User: The target is a haloacid dehalogenase from Sphingomonadaceae.

Target sequence: MTSSRPLSIFDLDRTLTIYGTWSPFLLFAARRRAPWRLVFAPLVVALMAAYKARLLSRKQLKQAMQRLMLGSAVDRDAVTDLARAYAEQSLAHNIHPDAIASIAAERAAGRRVVIASAAHLFYLEAIAERLGVTDVVGTASIWRGRDLTTRIAGANCYGADKRRMLEHWLAGQDIDRADVHIRFFSDDLSDLPTFEWADEAVAVNPSRRLLHLALRRGWTVYDWRQPKTAPARRLRERRAISG

Starting binder: DDDDDALFASLLSRFFSFFFRFLAFSSSSDERARERPLLSFEEAFLLIAYYLEWDDDGDGDDDDDDREDRDEDKRERLDYVDAALDRIAAEALA

Modelled complex:
Amino acid sequence: MTSSRPLSIFDLDRTLTIYGTWSPFLLFAARRRAPWRLVFAPLVVALMAAYKARLLSRKQLKQAMQRLMLGSAVDRDAVTDLARAYAEQSLAHNIHPDAIASIAAERAAGRRVVIASAAHLFYLEAIAERLGVTDVVGTASIWRGRDLTTRIAGANCYGADKRRMLEHWLAGQDIDRADVHIRFFSDDLSDLPTFEWADEAVAVNPSRRLLHLALRRGWTVYDWRQPKTAPARRLRERRAISG
Amino acid sequence: DDDDDALFASLLSRFFSFFFRFLAFSSSSDERARERPLLSFEEAFLLIAYYLEWDDDGDGDDDDDDREDRDEDKRERLDYVDAALDRIAAEALA
């Protein structure tokens, strides 16, 4: 009854990647592009503390971090070069080997692979390209002419907004939801609206809360992580992990 | 909780301590610093961000019957951060 190519949709952070991508990206950007911006790190930490105290929203914090560590206006070519360099580092150090295998297996089964993430499109697209994934849904930025601004265009691709943005993406592809089988992979309970919307839910690297929900619902569970409390030798412990 | 607040305060304290050491050292204008592994303050910065990303899923006011799982997830996160801080502090004193 489905008449469209089935979809396999992956979250990025802590699903395909070992650790989150945003804060490491900002340090990478500062070190590579403008090391003097590292002097703003204490101010960024103060803003993080203000966020924990509920004096800032998550969106306000993200935009301020970007302004301080990357800059208020960054030329498109500079953004492209930075994002490609970060994607290369990410492939070397921050992608689970099992994530690469899973993407390959989904493609071998004839499924179209999509990445749907709260990550900013300007660097998400570069990571997706290195993974061989052309279809991405993510958090868009406002551009002023050729300059990347710190402002998010529309919604953060998170929670219920992620499901809504995926529905919008389907419409732009001329795909009716009823005509497509969707498998969704994520590590985080914030994606519950998308898990429930998909035809098949796959919990990857789940917290205890998501794991127990997945067991109650009969969802497939994978764990691509190394043990957190028993790190391997120094070489593996020092690979691409922030600590 | 008091343990959570104490850990976050420790994270902040360690970050600022490492950062001021960095300022004192890097005033020498050492170009080799650009090719270095992460400095202690940079690792502390990422730990603070990790702590906040894990704690903030946007809908954390759920009072349903999964509270025990949420508390255990939080405890596991705190143990990871505490161990990582000890490692960074030990390396910084070397």

All structures and binding changes here are computed predictions, not measurements.

The first candidate is Leu46Ser, in binder helix 3, where the leucine rests against target Ser23, Pro24 and Leu27. How does it fare against the starting design?

Model: About equally in the prediction, so the start remains the incumbent. Serine only grazes target Leu27, and the binder shifts. New contacts, including binder Phe22 against target Leu38, may offset the lost packing.

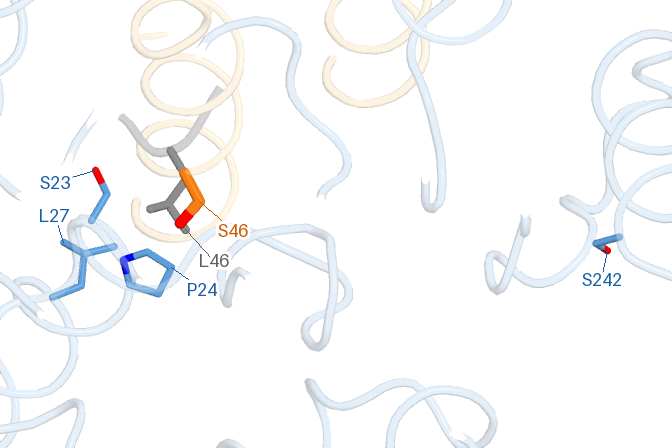
Leu46Ser near target Ser23, Pro24 and Leu27, with the old side chain gray, the new one orange and target residues blue. These views use one predicted model apiece and draw its polar contacts as dashes; the discussion ignores those that don't recur across predictions.

User: Binder Arg34, in helix 2, just brushes target Arg31 and Pro35. Would Arg34Ile bind any differently from the incumbent?

Model: No, predicted binding is essentially the same, and the incumbent stays. The pose shifts and isoleucine finds no steady partner, suggesting that the arginine contributes little here.

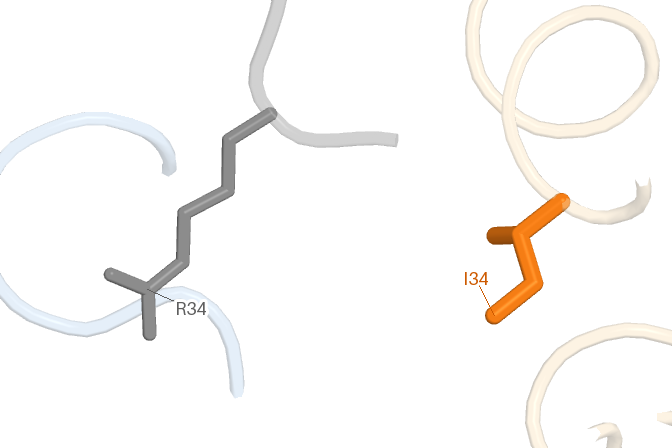
Arg34Ile, with the old binder overlaid on the new pose and no target residue near enough to draw.

User: Binder Leu12, in helix 1, lightly touches target Val45 and Ala49. Does Leu12Lys weaken or strengthen the association?

Model: It is predicted to do neither, and is not kept. Lysine still grazes target Val45 as the binder shifts. This position is probably peripheral enough to leave a charge in water.

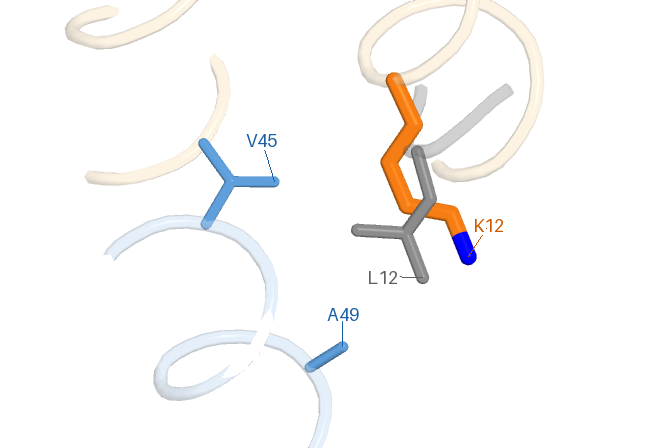
Leu12Lys beside target Val45 and Ala49.

User: Predict how affinity shifts with Phe8Asp, Arg36Val, Leu46Trp and Glu53Lys together. Binder Phe8 lies against target Ala49 and Lys52, loop residue Arg36 makes a backbone hydrogen bond with target Arg31, Leu46 covers the patch around target Pro24, and Glu53 pairs with target Arg14.

Model: Predicted affinity drops sharply, so the incumbent stays. No reliable pose emerges. Lysine may repel target Arg14, aspartate may forfeit nonpolar packing and tryptophan may crowd its site, but none can be singled out.

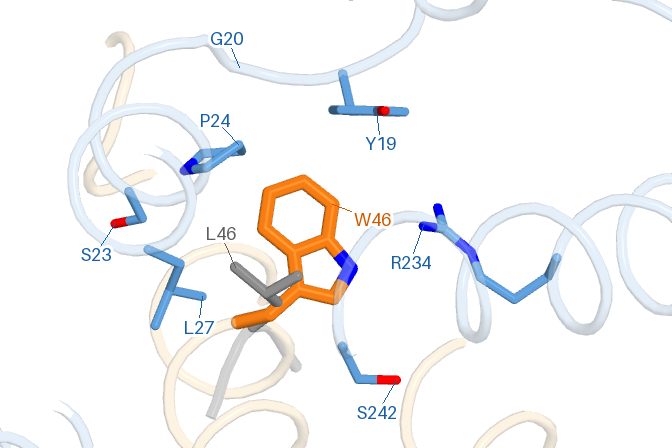
Leu46Trp among target Tyr19, Gly20, Ser23, Pro24 and Leu27.

User: How does a candidate with Phe19Ala, Phe45Ile, Asp69Ser and Arg70Glu fare? Binder Phe19 contacts target Val39 and Pro42, while Phe45, in helix 3, nestles among target Leu27, Ala41, Val44, Val45 and Met48. In helix 4, Asp69 meets target Arg208, Arg209 and His212, and Arg70 adjoins target Arg209.

Model: Far worse than the incumbent in the prediction, and it is set aside. Its placement is uncertain. Shrinking both phenylalanines plausibly uncovers the target's hydrophobic surface, though the helix 4 substitutions may also contribute.

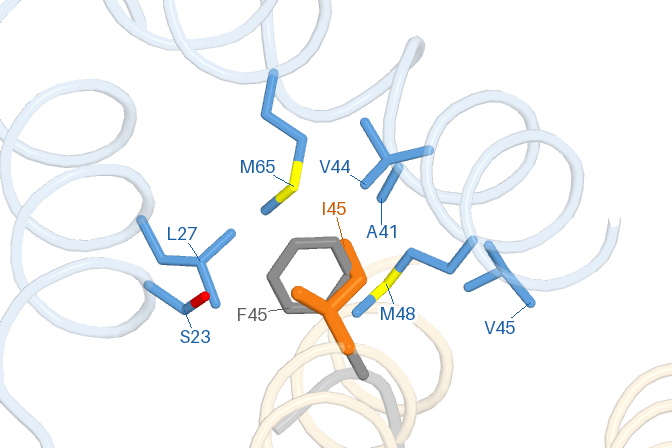
Phe45Ile amid target Leu27, Ala41, Val44, Val45 and Met48.

User: Would Phe45Leu, Ile48Arg, Leu52Arg and Asp57Ser together change binding? Beside Phe45 and its hydrophobic patch, binder Ile48 touches target Val45 and Met48, and Leu52 touches target Met48, Tyr51 and Lys52. Binder loop residue Asp57 pairs with target Arg209.

Model: Yes, binding is predicted to be much weaker, and the incumbent holds. There is no dependable pose to inspect. Burying arginines against nonpolar side chains is generally costly, which may explain part of the combined loss.

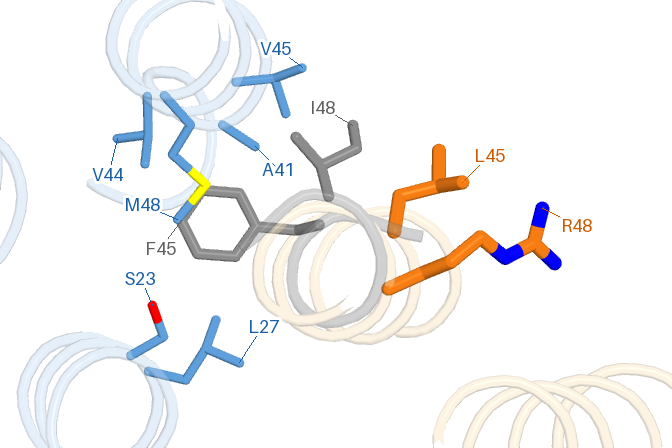
Phe45Leu and Ile48Arg facing target Leu27, Ala41, Val44, Val45 and Met48.

User: Binder Glu42, in helix 3, leans on target Leu27 and forms a salt bridge with target Arg31. Does Glu42Arg weaken or strengthen the association?

Model: Neither, as modelled, so glutamate stays. Arginine keeps the contact with target Leu27 but puts a like charge near target Arg31. The contacts do not explain this tolerance; perhaps the salt bridge is worth little.

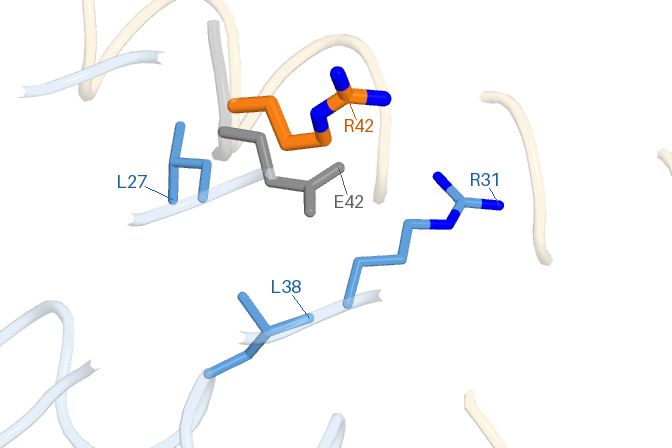
Glu42Arg near target Leu27, Arg31 and Leu38.

User: Binder Phe15, in helix 1, sits on target Ala41, Pro42 and Val45. Which way does Phe15Tyr move affinity?

Model: Neither way in the prediction, leaving the incumbent in place. Tyrosine still covers target Pro42 and Val45 and hydrogen-bonds to the backbone of target Ala41. The pose shifts and binder Asp4 and Phe8 lose contacts, so gains and losses may cancel.

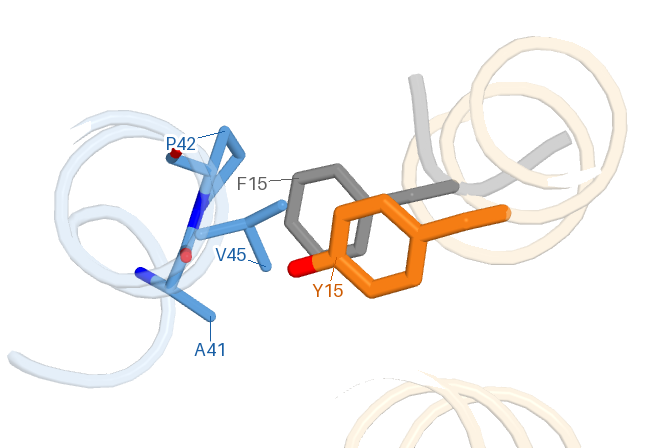
Phe15Tyr against target Ala41, Pro42 and Val45.

User: How do Phe16Ala, Phe19Ile, Arg34Lys and Glu42Tyr fare together? Both helix 1 phenylalanines touch target Pro42, while binder Arg34 grazes target Arg31 and Glu42 pairs with it.

Model: They are predicted to fare far worse and are dropped. No trustworthy pose results. Since positions 34 and 42 each tolerate another substitution, the lost aromatic rings are the likelier cause, though this is not isolated.

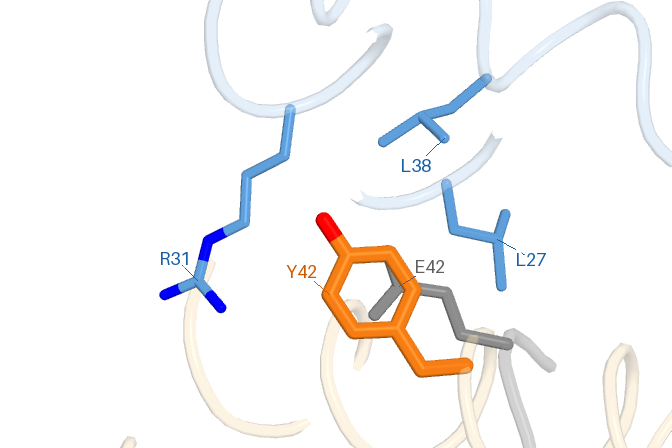
Glu42Tyr beside target Leu27, Arg31 and Leu38.

User: Binder Trp54, in the loop after helix 3, rests on target Ser207. Would Trp54Arg bind any differently?

Model: Yes, it is predicted to bind more strongly and becomes the incumbent. The arginine forms a salt bridge with target Asp187 and lies against target Arg14 despite their like charges. Pairing with the aspartate, which tryptophan cannot do, probably outweighs that repulsion. Binder Arg34 also gains contact with target Arg31 and Arg32.

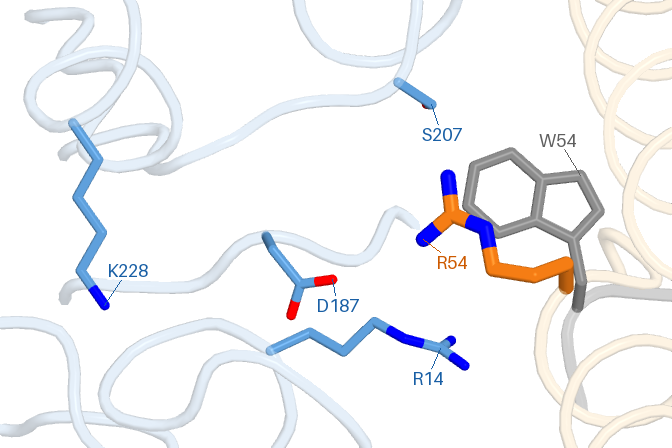
Trp54Arg among target Arg14, Asp187, Ser207 and Lys228.

User: With Trp54Arg carried forward, binder Tyr51 in helix 3 lies against target Lys52. Does Tyr51Phe weaken or strengthen the association?

Model: The prediction shows neither, so tyrosine stays. Phenylalanine keeps the same contact, suggesting that the ring suffices here without its hydroxyl.

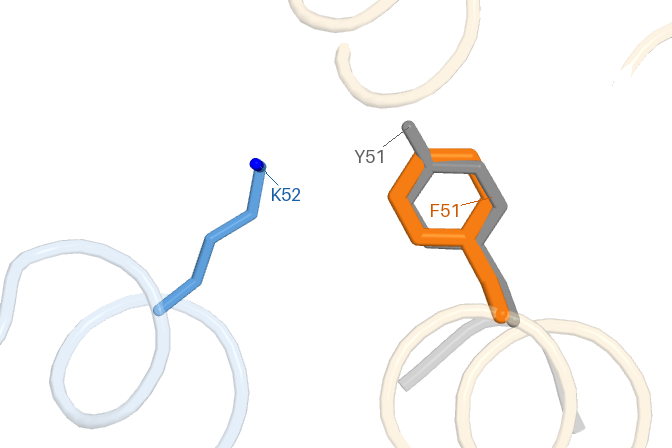
Tyr51Phe next to target Lys52.

User: Predict the affinity shift for Ala49Ser, Tyr50Glu, Asp62Glu and Ala83Val. In binder helix 3, Ala49 skims target Ser23 and Met48, and Tyr50 leans on target Arg14. Binder Asp62, in a loop, and Ala83, in helix 4, have no steady target contact.

Model: Predicted affinity rises, making this the incumbent. In a shifted pose, Ser49 hydrogen-bonds to target Ser23. Glu50 forms a salt bridge with target Arg14, touches target Tyr19 and hydrogen-bonds to the backbone of target Gly20. Glu62 and Val83 still lack partners, so the polar pair in helix 3 is the likelier source, although no substitution is tested alone.

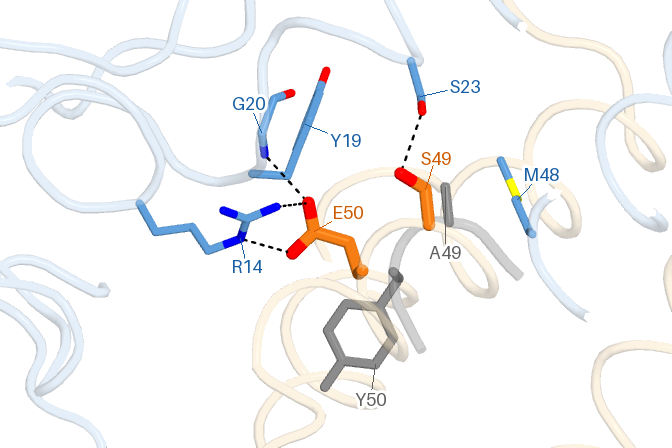
Tyr50Glu and Ala49Ser with target Arg14, Tyr19, Gly20, Ser23 and Met48.

User: In this incumbent, loop residue Asp59 makes no lasting target contact. How does Asp59Gly fare?

Model: About equally, as computed, and it is not adopted. Glycine makes no steady contact either, so this side chain seems dispensable for the interface.

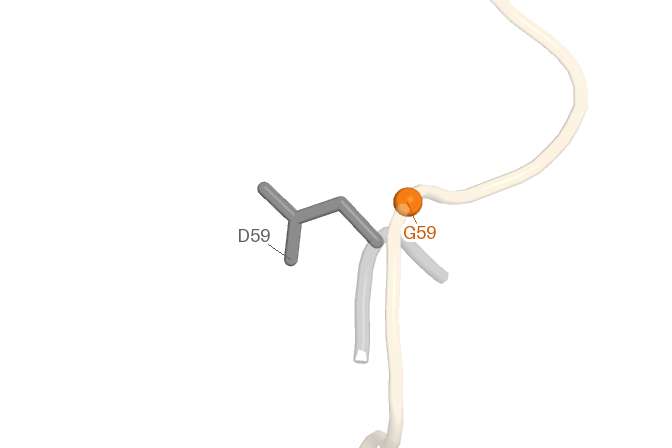
Asp59Gly, with no target residue close enough to show.

User: Would Arg36Gln, Phe45Gln, Asp86Lys and Ala89Glu alter binding? Binder Arg36 has its backbone hydrogen bond with target Arg31, and Phe45 fills the hydrophobic patch around target Val44. In helix 4, Asp86 pairs with target Arg233, while Ala89 has no steady partner.

Model: Yes, predicted binding is far weaker, and the incumbent stands. The binder shifts, Gln45 retains only target Leu27, and the other new residues hold no steady contacts. Lost hydrophobic packing is a plausible cause, alongside the lost hydrogen bond and salt bridge.

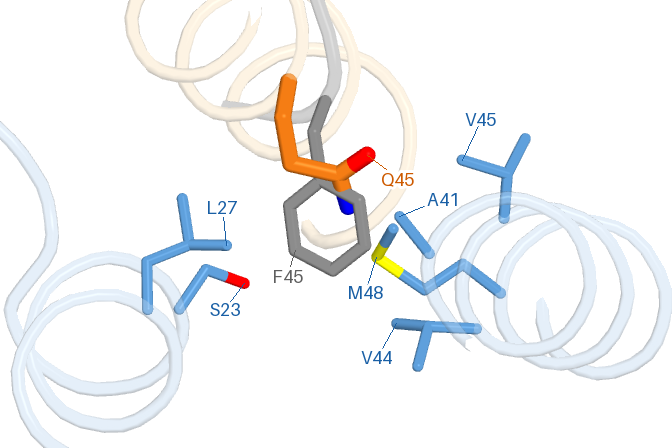
Phe45Gln with target Leu27, Ala41, Val44, Val45 and Met48.

User: Binder Phe16, in helix 1, rests against target Pro42. Does Phe16Asp weaken or strengthen the association?

Model: It weakens the predicted association, so phenylalanine stays. Aspartate loses the contact, probably because a short, charged side chain cannot replace an aromatic face against proline's nonpolar ring.

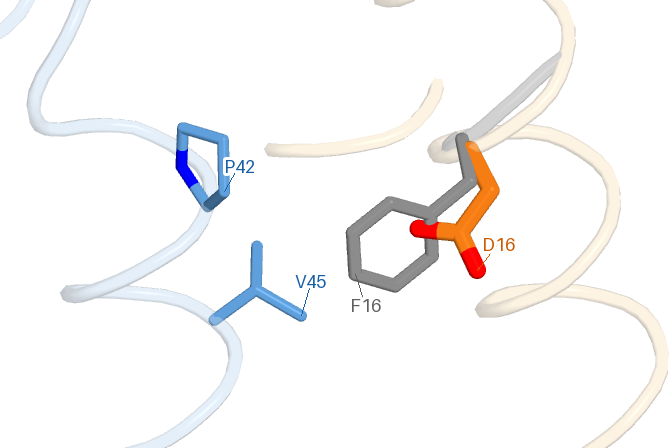
Phe16Asp near target Pro42 and Val45.

User: Which design is best overall?

Model: The incumbent carrying Ala49Ser, Tyr50Glu, Trp54Arg, Asp62Glu and Ala83Val. It is predicted to bind far better than the start, with a confidently modelled interface.

Final sequence: DDDDDALFASLLSRFFSFFFRFLAFSSSSDERARERPLLSFEEAFLLISEYLERDDDGDGDEDDDDREDRDEDKRERLDYVDVALDRIAAEALA

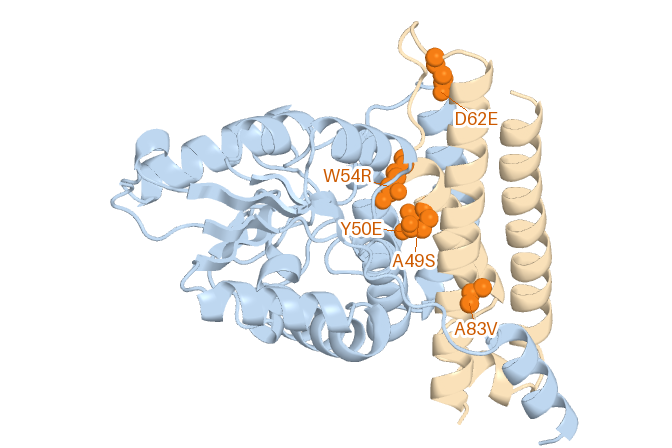
The final complex, with the target pale blue, the binder pale orange and side chains that differ from the start as orange spheres.

User: What does this target want from a binder?

Model: The predictions favor a hydrophobic core with matched polar contacts beside it. Aromatic binder residues 15, 16 and 19 surround target Pro42, while Phe45, Ile48 and Leu52 together cover target Leu27, Val44, Val45 and Met48. Phe16 has support from a single substitution; the case for Phe19, Phe45, Ile48 and Leu52 rests on combined changes.

Beside that core, the predictions favor arginine at binder position 54, which reaches target Asp187 and Asp188 in the final design. They probably also favor a small hydrogen-bonding residue at 49 for target Ser23 and an acid at 50 for target Arg14. Acids in helix 4 pair with target Arg208 and Arg233, though their individual value is untested.

Binder positions 12, 15, 34, 42, 46, 51 and 59 tolerate the single substitutions tried, without benefit. The predictions disfavor stripping aromatic rings from the core or placing charged side chains against the target's hydrophobic surface.